Student: The target is an NAD(P)-binding domain-containing protein from Nocardiopsis.

Target sequence: MTTLVIGALGATGRLVVEALAAAGSSVAAGVHHPRQVNASSDRGSEHRLFDLTWEAEEMEKAFSGVDTVVNAAAARDISQAARVDRDGVITAMSTAQRAGVTRWIQISMAGVDRPEVLPGFLLSAAEAKREADERLATTGMEWTVIRPPWLTDAPAGGRVVLNDAGAGSLSRADLAGVVTASLQEPATINRTFEVASGPLPINVALAQLL

Starting minibinder: MKISKKEFKEGKKILKEFRDNGPNPYAFAAANYYFEDAAKEIVKIIRKGKKEGKSLEEIKKELYEEFSSSSEDE

Predicted starting complex, target first:
Amino acid sequence: MTTLVIGALGATGRLVVEALAAAGSSVAAGVHHPRQVNASSDRGSEHRLFDLTWEAEEMEKAFSGVDTVVNAAAARDISQAARVDRDGVITAMSTAQRAGVTRWIQISMAGVDRPEVLPGFLLSAAEAKREADERLATTGMEWTVIRPPWLTDAPAGGRVVLNDAGAGSLSRADLAGVVTASLQEPATINRTFEVASGPLPINVALAQLL
Amino acid sequence: MKISKKEFKEGKKILKEFRDNGPNPYAFAAANYYFEDAAKEIVKIIRKGKKEGKSLEEIKKELYEEFSSSSEDE
Repeated sequence: MTTLVIGALGATGRLVVEALAAAGSSVAAGVHHPRQVNASSDRGSEHRLFDLTWEAEEMEKAFSGVDTVVNAAAARDISQAARVDRDGVITAMSTAQRAGVTRWIQISMAGVDRPEVLPGFLLSAAEAKREADERLATTGMEWTVIRPPWLTDAPAGGRVVLNDAGAGSLSRADLAGVVTASLQEPATINRTFEVASGPLPINVALAQLL
Repeated sequence: MKISKKEFKEGKKILKEFRDNGPNPYAFAAANYYFEDAAKEIVKIIRKGKKEGKSLEEIKKELYEEFSSSSEDE
């Protein structure tokens, strides 16, 4: 049983791959450039070519042997958010479900459902992510949508709060911990939540989603 | 429109200042996700405001208010 991480070479994706591998998961690190496929991983993960701009047929090959997907990808260019963060992700969700994937973790962002609080130049990107988050519920997979706030490069603290409006930041290391713990916590199945640094151990916070 | 390396560095600095001084987690989550492009957009907004006769400090104040006021979001 293999977990595919989309966007695995990004700042968040790298930490997700590390955390999943440390937890004993079989991980495929989704990389979008052929040069990256041959790079070795000292944590036992394989690199697998995957690109959110592909047609469904090409994506389907990358889902071979995959039961779980974690999407940690984001468009590098705001103007590409509709193409990558909406259309590409939606195509990937439906293709994954057809290929036998049963679990999808979507790393989204806080505020996609609150356009009135966002700077105007970010609205199209937030809308793209909101649309993809909403489509996930129609796929028939067991899904989780995680909406972190401002992400930092601070070390993991291991403590969070869920759904606390006004909470300000989360380390990428703790986000990776939330992803890993969500795979082990039934309370996260078919749930959307915001998460930030806070007072509760991650496992305690996630169990409260019931 | 091309943005110089100096302008891009200044845009990133302004975005970090907003992060450190602006308590609106939703605005900064969105900007963090597209951090380098957000910095470029800040530079474009500054250039536009200067063409409209605004000072840099006036433009930065308007941007900061947009990023900081989550509890007063109307």

Tutor: Every structure and binding outcome here is a computed prediction, with nothing measured.

Student: The first step is Asn32Ser/Tyr33Phe, in the binder's second helix. Asn32 rests on target Trp150. Tyr33 touches target Ala74, Met109 and Lys129, hydrogen-bonding to that lysine and the Ala73 backbone. What happens?

Tutor: Predicted affinity hardly changes, so the parent sequence stays. Ser32 adds a hydrogen bond to the target's Leu151 backbone, while Phe33 loses the tyrosine's bonds and lies against Met109, Pro148 and Leu151. Gains and losses may cancel.

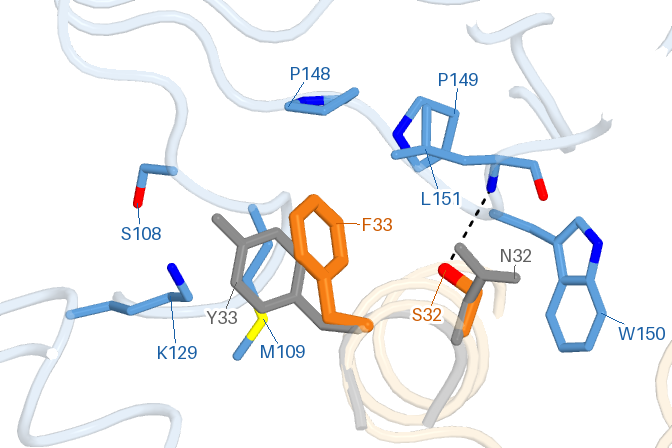
Asn32Ser/Tyr33Phe near target Met109, Trp150 and Leu151, with old side chains gray, new ones orange and target residues blue. In every panel, a dashed line is a polar contact in that particular model; only those that persist from model to model count as bonds in the text.

Student: What about Asp73Met, at a binder loop position with no lasting target contact?

Tutor: The predicted effect is neutral, and it is not kept. Methionine finds no stable partner either, despite small contact gains elsewhere.

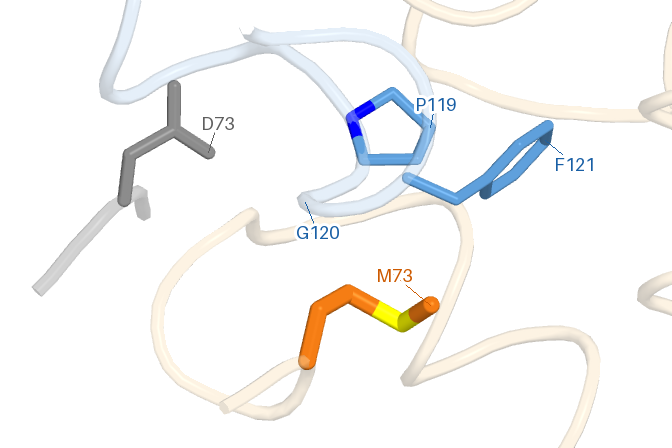
Asp73Met with target Pro119, Gly120 and Phe121, the old binder overlaid on the new pose.

Student: Next is Ala30Val/Tyr34Asn. Ala30 touches target Met109. Tyr34, in the loop after helix two, contacts target Ile78 and Ala125 and hydrogen-bonds to Asp85.

Tutor: This is predicted to weaken binding and is dropped. No reliable pose emerges. Valine may crowd the site, or asparagine may be too short to replace the ring.

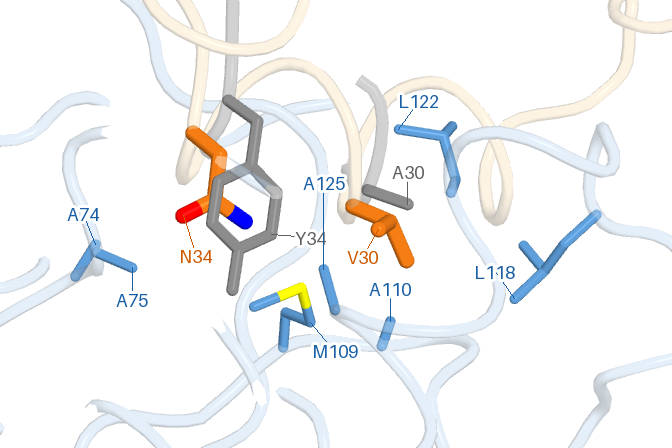
Ala30Val/Tyr34Asn near target Met109, Leu122 and Ala125.

Student: And Ser70Asn? This binder loop serine has no consistent target contact.

Tutor: Predicted affinity is about the same, so the parent sequence stands. Asn70 reaches target Glu116, apparently to little benefit.

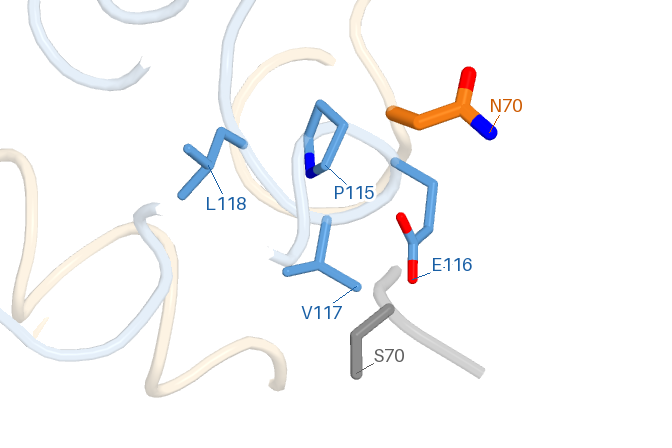
Ser70Asn near target Glu116 and Val117, with the old binder superimposed on the new pose.

Student: How does Asn32Phe fare, replacing the asparagine against target Trp150?

Tutor: It is less likely to bind, by the model, and is discarded. The binder cannot be placed confidently. Since serine is tolerated here, I infer that the site favors a small polar residue over a bulky ring.

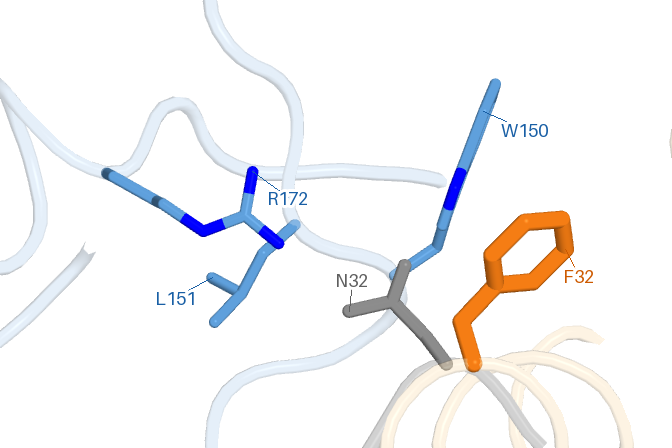
Asn32Phe beside target Trp150 and Leu151.

Student: Now Ala27Asp/Tyr33Met. Ala27, in helix two, touches target Pro119, and Tyr33 has its contacts around target Met109 and Lys129.

Tutor: Predicted affinity decreases, and the parent sequence remains. The pose is uncertain. A charge pressed against proline's nonpolar ring could be costly, but the mutations cannot be separated.

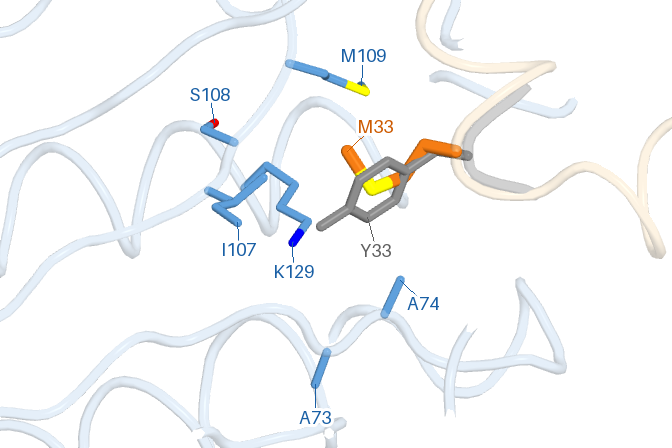
The Tyr33Met part of the pair, near target Ala74, Met109 and Lys129.

Student: What about Asn32Phe/Asp37Asn? Asn32 meets target Trp150. Asp37, in helix three, hydrogen-bonds to the backbone of target Asp77 and Ile78, close to Asp77's like charge.

Tutor: The predicted effect is negative, so neither is kept. Again there is no dependable pose. Asn32Phe does this alone, so we learn only that removing the charge does not rescue it.

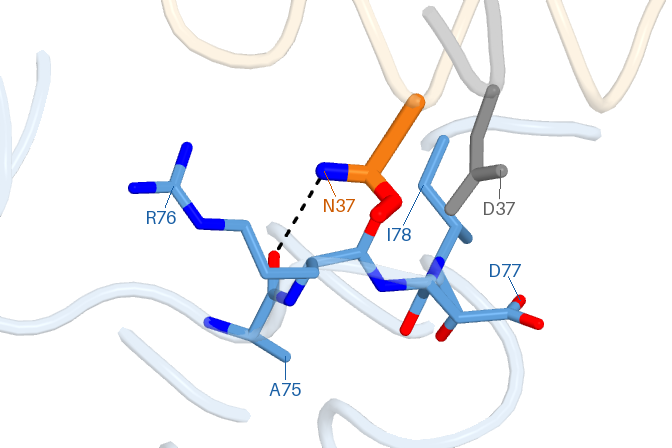
The Asp37Asn mutation beside target Asp77 and Ile78.

Student: Then Arg19Leu/Tyr26Asp. Arg19, in helix one, leans on target Trp150. Tyr26, in helix two, contacts target Ala110, Gly111, Arg114 and Val117 and hydrogen-bonds to Glu194.

Tutor: The pair is predicted to weaken binding and is set aside. No convincing complex forms. Aspartate probably sacrifices the ring's broad packing and could repel Glu194, though losing Arg19 may also matter.

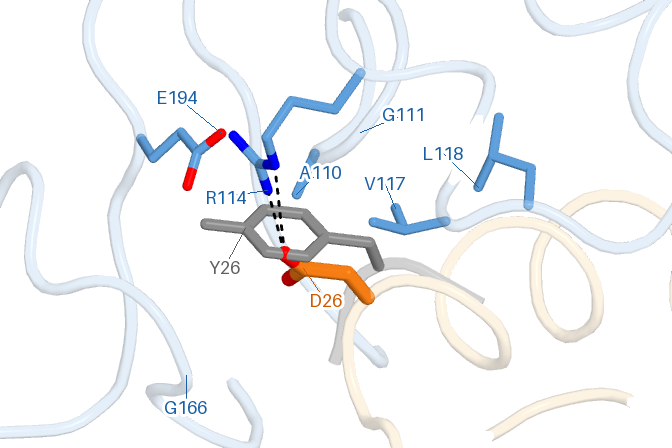
Tyr26Asp among target Arg114, Val117 and Glu194.

Student: And Phe28Leu/Tyr33Trp? Phe28, in helix two, lies against target Trp150, while Tyr33 bonds to target Ala73 and Lys129.

Tutor: Predicted affinity holds level, leaving the parent sequence in place. Leu28 still touches Trp150. Trp33 gives up the hydrogen bonds but contacts target Ala74, Ile107, Ser108, Met109 and Leu151, which may compensate.

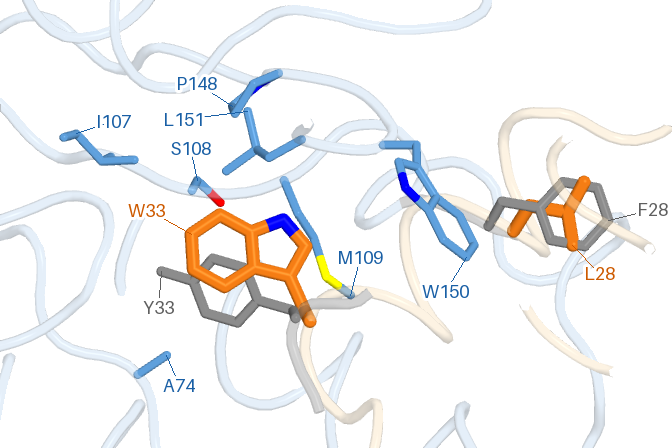
Phe28Leu/Tyr33Trp with target Ile107, Met109 and Trp150.

Student: What does Arg19Trp/Tyr34Phe do? Arg19 touches target Trp150, and Tyr34 hydrogen-bonds to target Asp85.

Tutor: By the model, this design is less likely to bind, and it is dropped. Its placement is unresolved. Phenylalanine lacks the hydroxyl for Asp85, a plausible cause, but the bulky Trp19 could also be responsible.

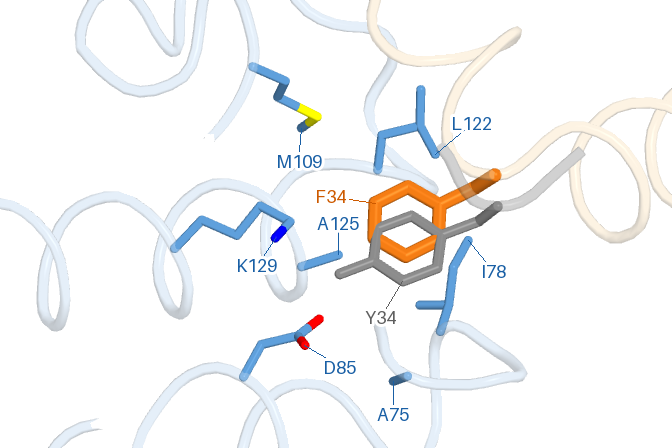
Tyr34Phe near target Ile78, Asp85 and Ala125.

Student: Next comes Tyr33Met/Tyr34Ile, replacing the tyrosines that bond to target Lys129 and Asp85, respectively.

Tutor: Predicted affinity falls, so the parent sequence is unchanged. There is no trustworthy pose to inspect. Each Tyr34 replacement so far accompanies a decrease, suggesting that it matters, though each comes with another mutation.

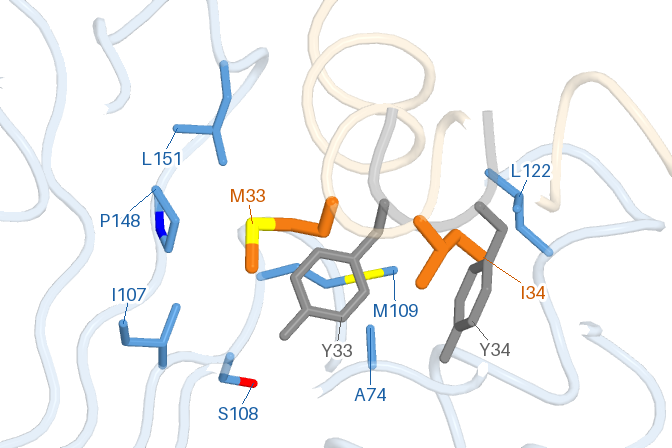
Tyr33Met/Tyr34Ile near target Met109, Leu122 and Leu151.

Student: What about Phe28Met alone, changing the ring that meets target Trp150?

Tutor: It is predicted to strengthen binding greatly and becomes the parent sequence. Met28 keeps the contact, and binder Leu15 now reaches Trp150 too. Binder Glu66 gains target Phe121, while binder Phe67 loses target Pro119. Flexible methionine may let the helices settle around the tryptophan, though these contacts do not fully explain so large a gain.

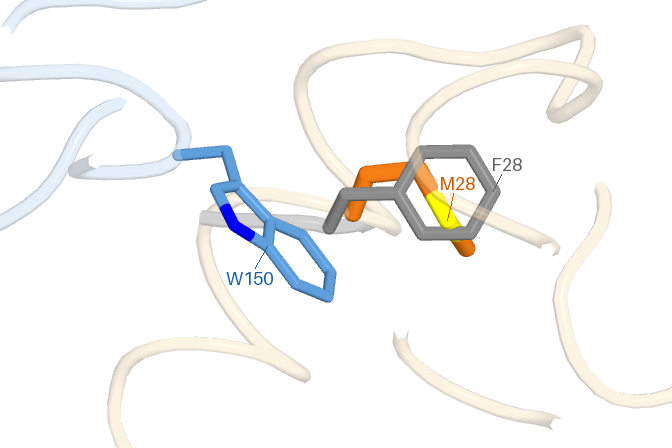
Phe28Met against target Trp150.

Student: On that parent sequence, what does Ala38Ser/Ser69Gly do? Ala38, in helix three, contacts target Phe121, and Ser69, in a loop, only grazes target Glu116 and Val117.

Tutor: Predicted affinity increases, and both mutations carry forward. Ser38 stays on Phe121, and Gly69 also brushes target Leu118. Binder Ser70 gains a backbone-to-backbone hydrogen bond with target Glu116. Glycine's flexibility may permit this, although neither mutation is tested alone.

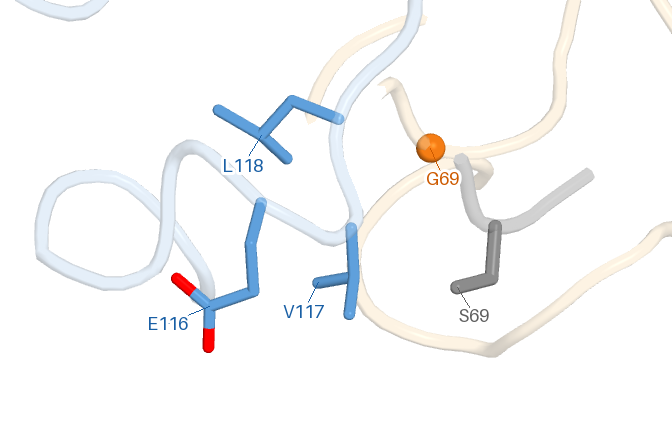
Ser69Gly beside target Glu116, Val117 and Leu118.

Student: And Ser70Glu/Glu72Ser, in the same loop? Ser70 has that backbone bond, while Glu72 makes no persistent target contact.

Tutor: The predicted effect is negligible, and the pair is not adopted. Neither new residue holds onto the target. The Glu116 bond disappears at little cost, which casts doubt on it as the reason for the previous gain.

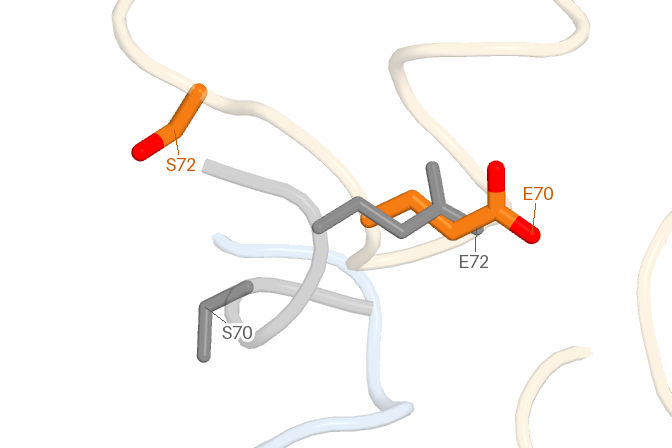
Ser70Glu/Glu72Ser, with the old binder overlaid on the new pose and no target residue near enough to draw.

Student: What about Tyr33Ser/Asp73Ser? Tyr33 touches target Ala74 and Met109 and bonds to Ala73 and Lys129. Binder Asp73 has no regular partner.

Tutor: This is predicted to strengthen binding and becomes the parent sequence. Ser33 retains only the Met109 contact, and Ser73 remains unattached, so these contacts do not explain the gain. Tyr33's hydrogen bonds appear dispensable, but neither mutation can be credited separately.

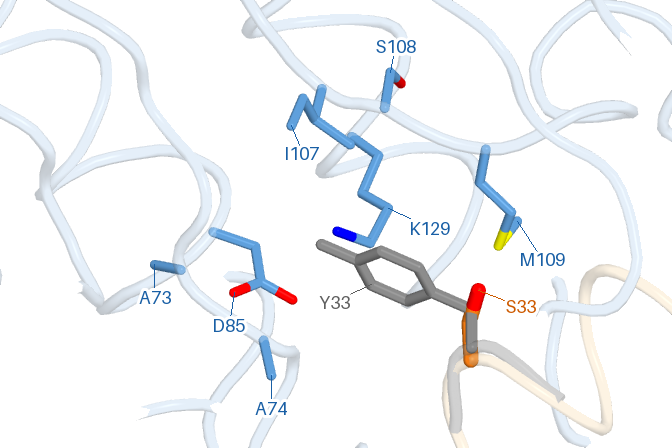
Tyr33Ser near target Ala74, Met109 and Lys129.

Student: Which design is best overall?

Tutor: The one carrying Phe28Met/Tyr33Ser/Ala38Ser/Ser69Gly/Asp73Ser. Its predicted affinity is far above the starting design's, and its interface is modelled with confidence.

Final sequence: MKISKKEFKEGKKILKEFRDNGPNPYAMAAANSYFEDSAKEIVKIIRKGKKEGKSLEEIKKELYEEFSGSSESE

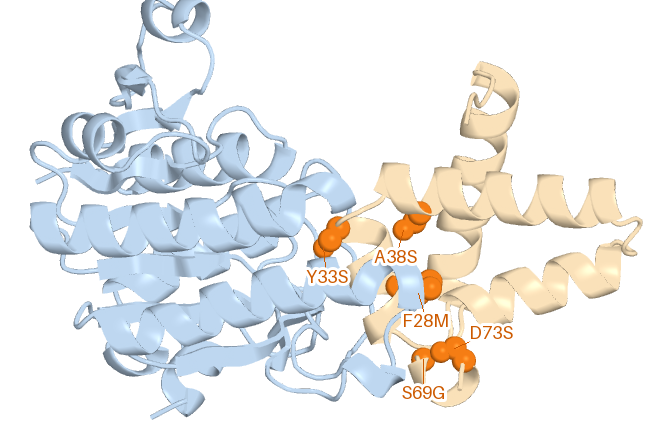
The whole final complex, with the target pale blue, the binder pale orange and mutated side chains as orange spheres.

Student: So what does this target want from a binder?

Tutor: The predictions favor surrounding target Trp150 with binder Leu15, Arg19, Met28, Asn32 and Phe35. Flexible, nonpolar methionine at 28 has the clearest support, and 32 suits a small polar side chain that can bond to the target's Leu151 backbone.

They also favor keeping two binder tyrosines, each combining ring packing with hydrogen bonding: Tyr26 to target Arg114 and Glu194, and Tyr34 to target Asp85. Small binder residues sit against nonpolar target groups, with Ala27 on Pro119, Ala30 and Ser33 on Met109, and Ser38 on Phe121, which binder Phe67 also covers. Position 33 accepts rings too, and the binder's tail mostly tolerates change, with glycine retained at 69.

The clearest thing to avoid is phenylalanine at 32. Aspartate at 27, valine at 30, methionine at 33 and replacements of Arg19, Tyr26 or Tyr34 also look unfavorable in the predictions, though that evidence comes only from paired mutations.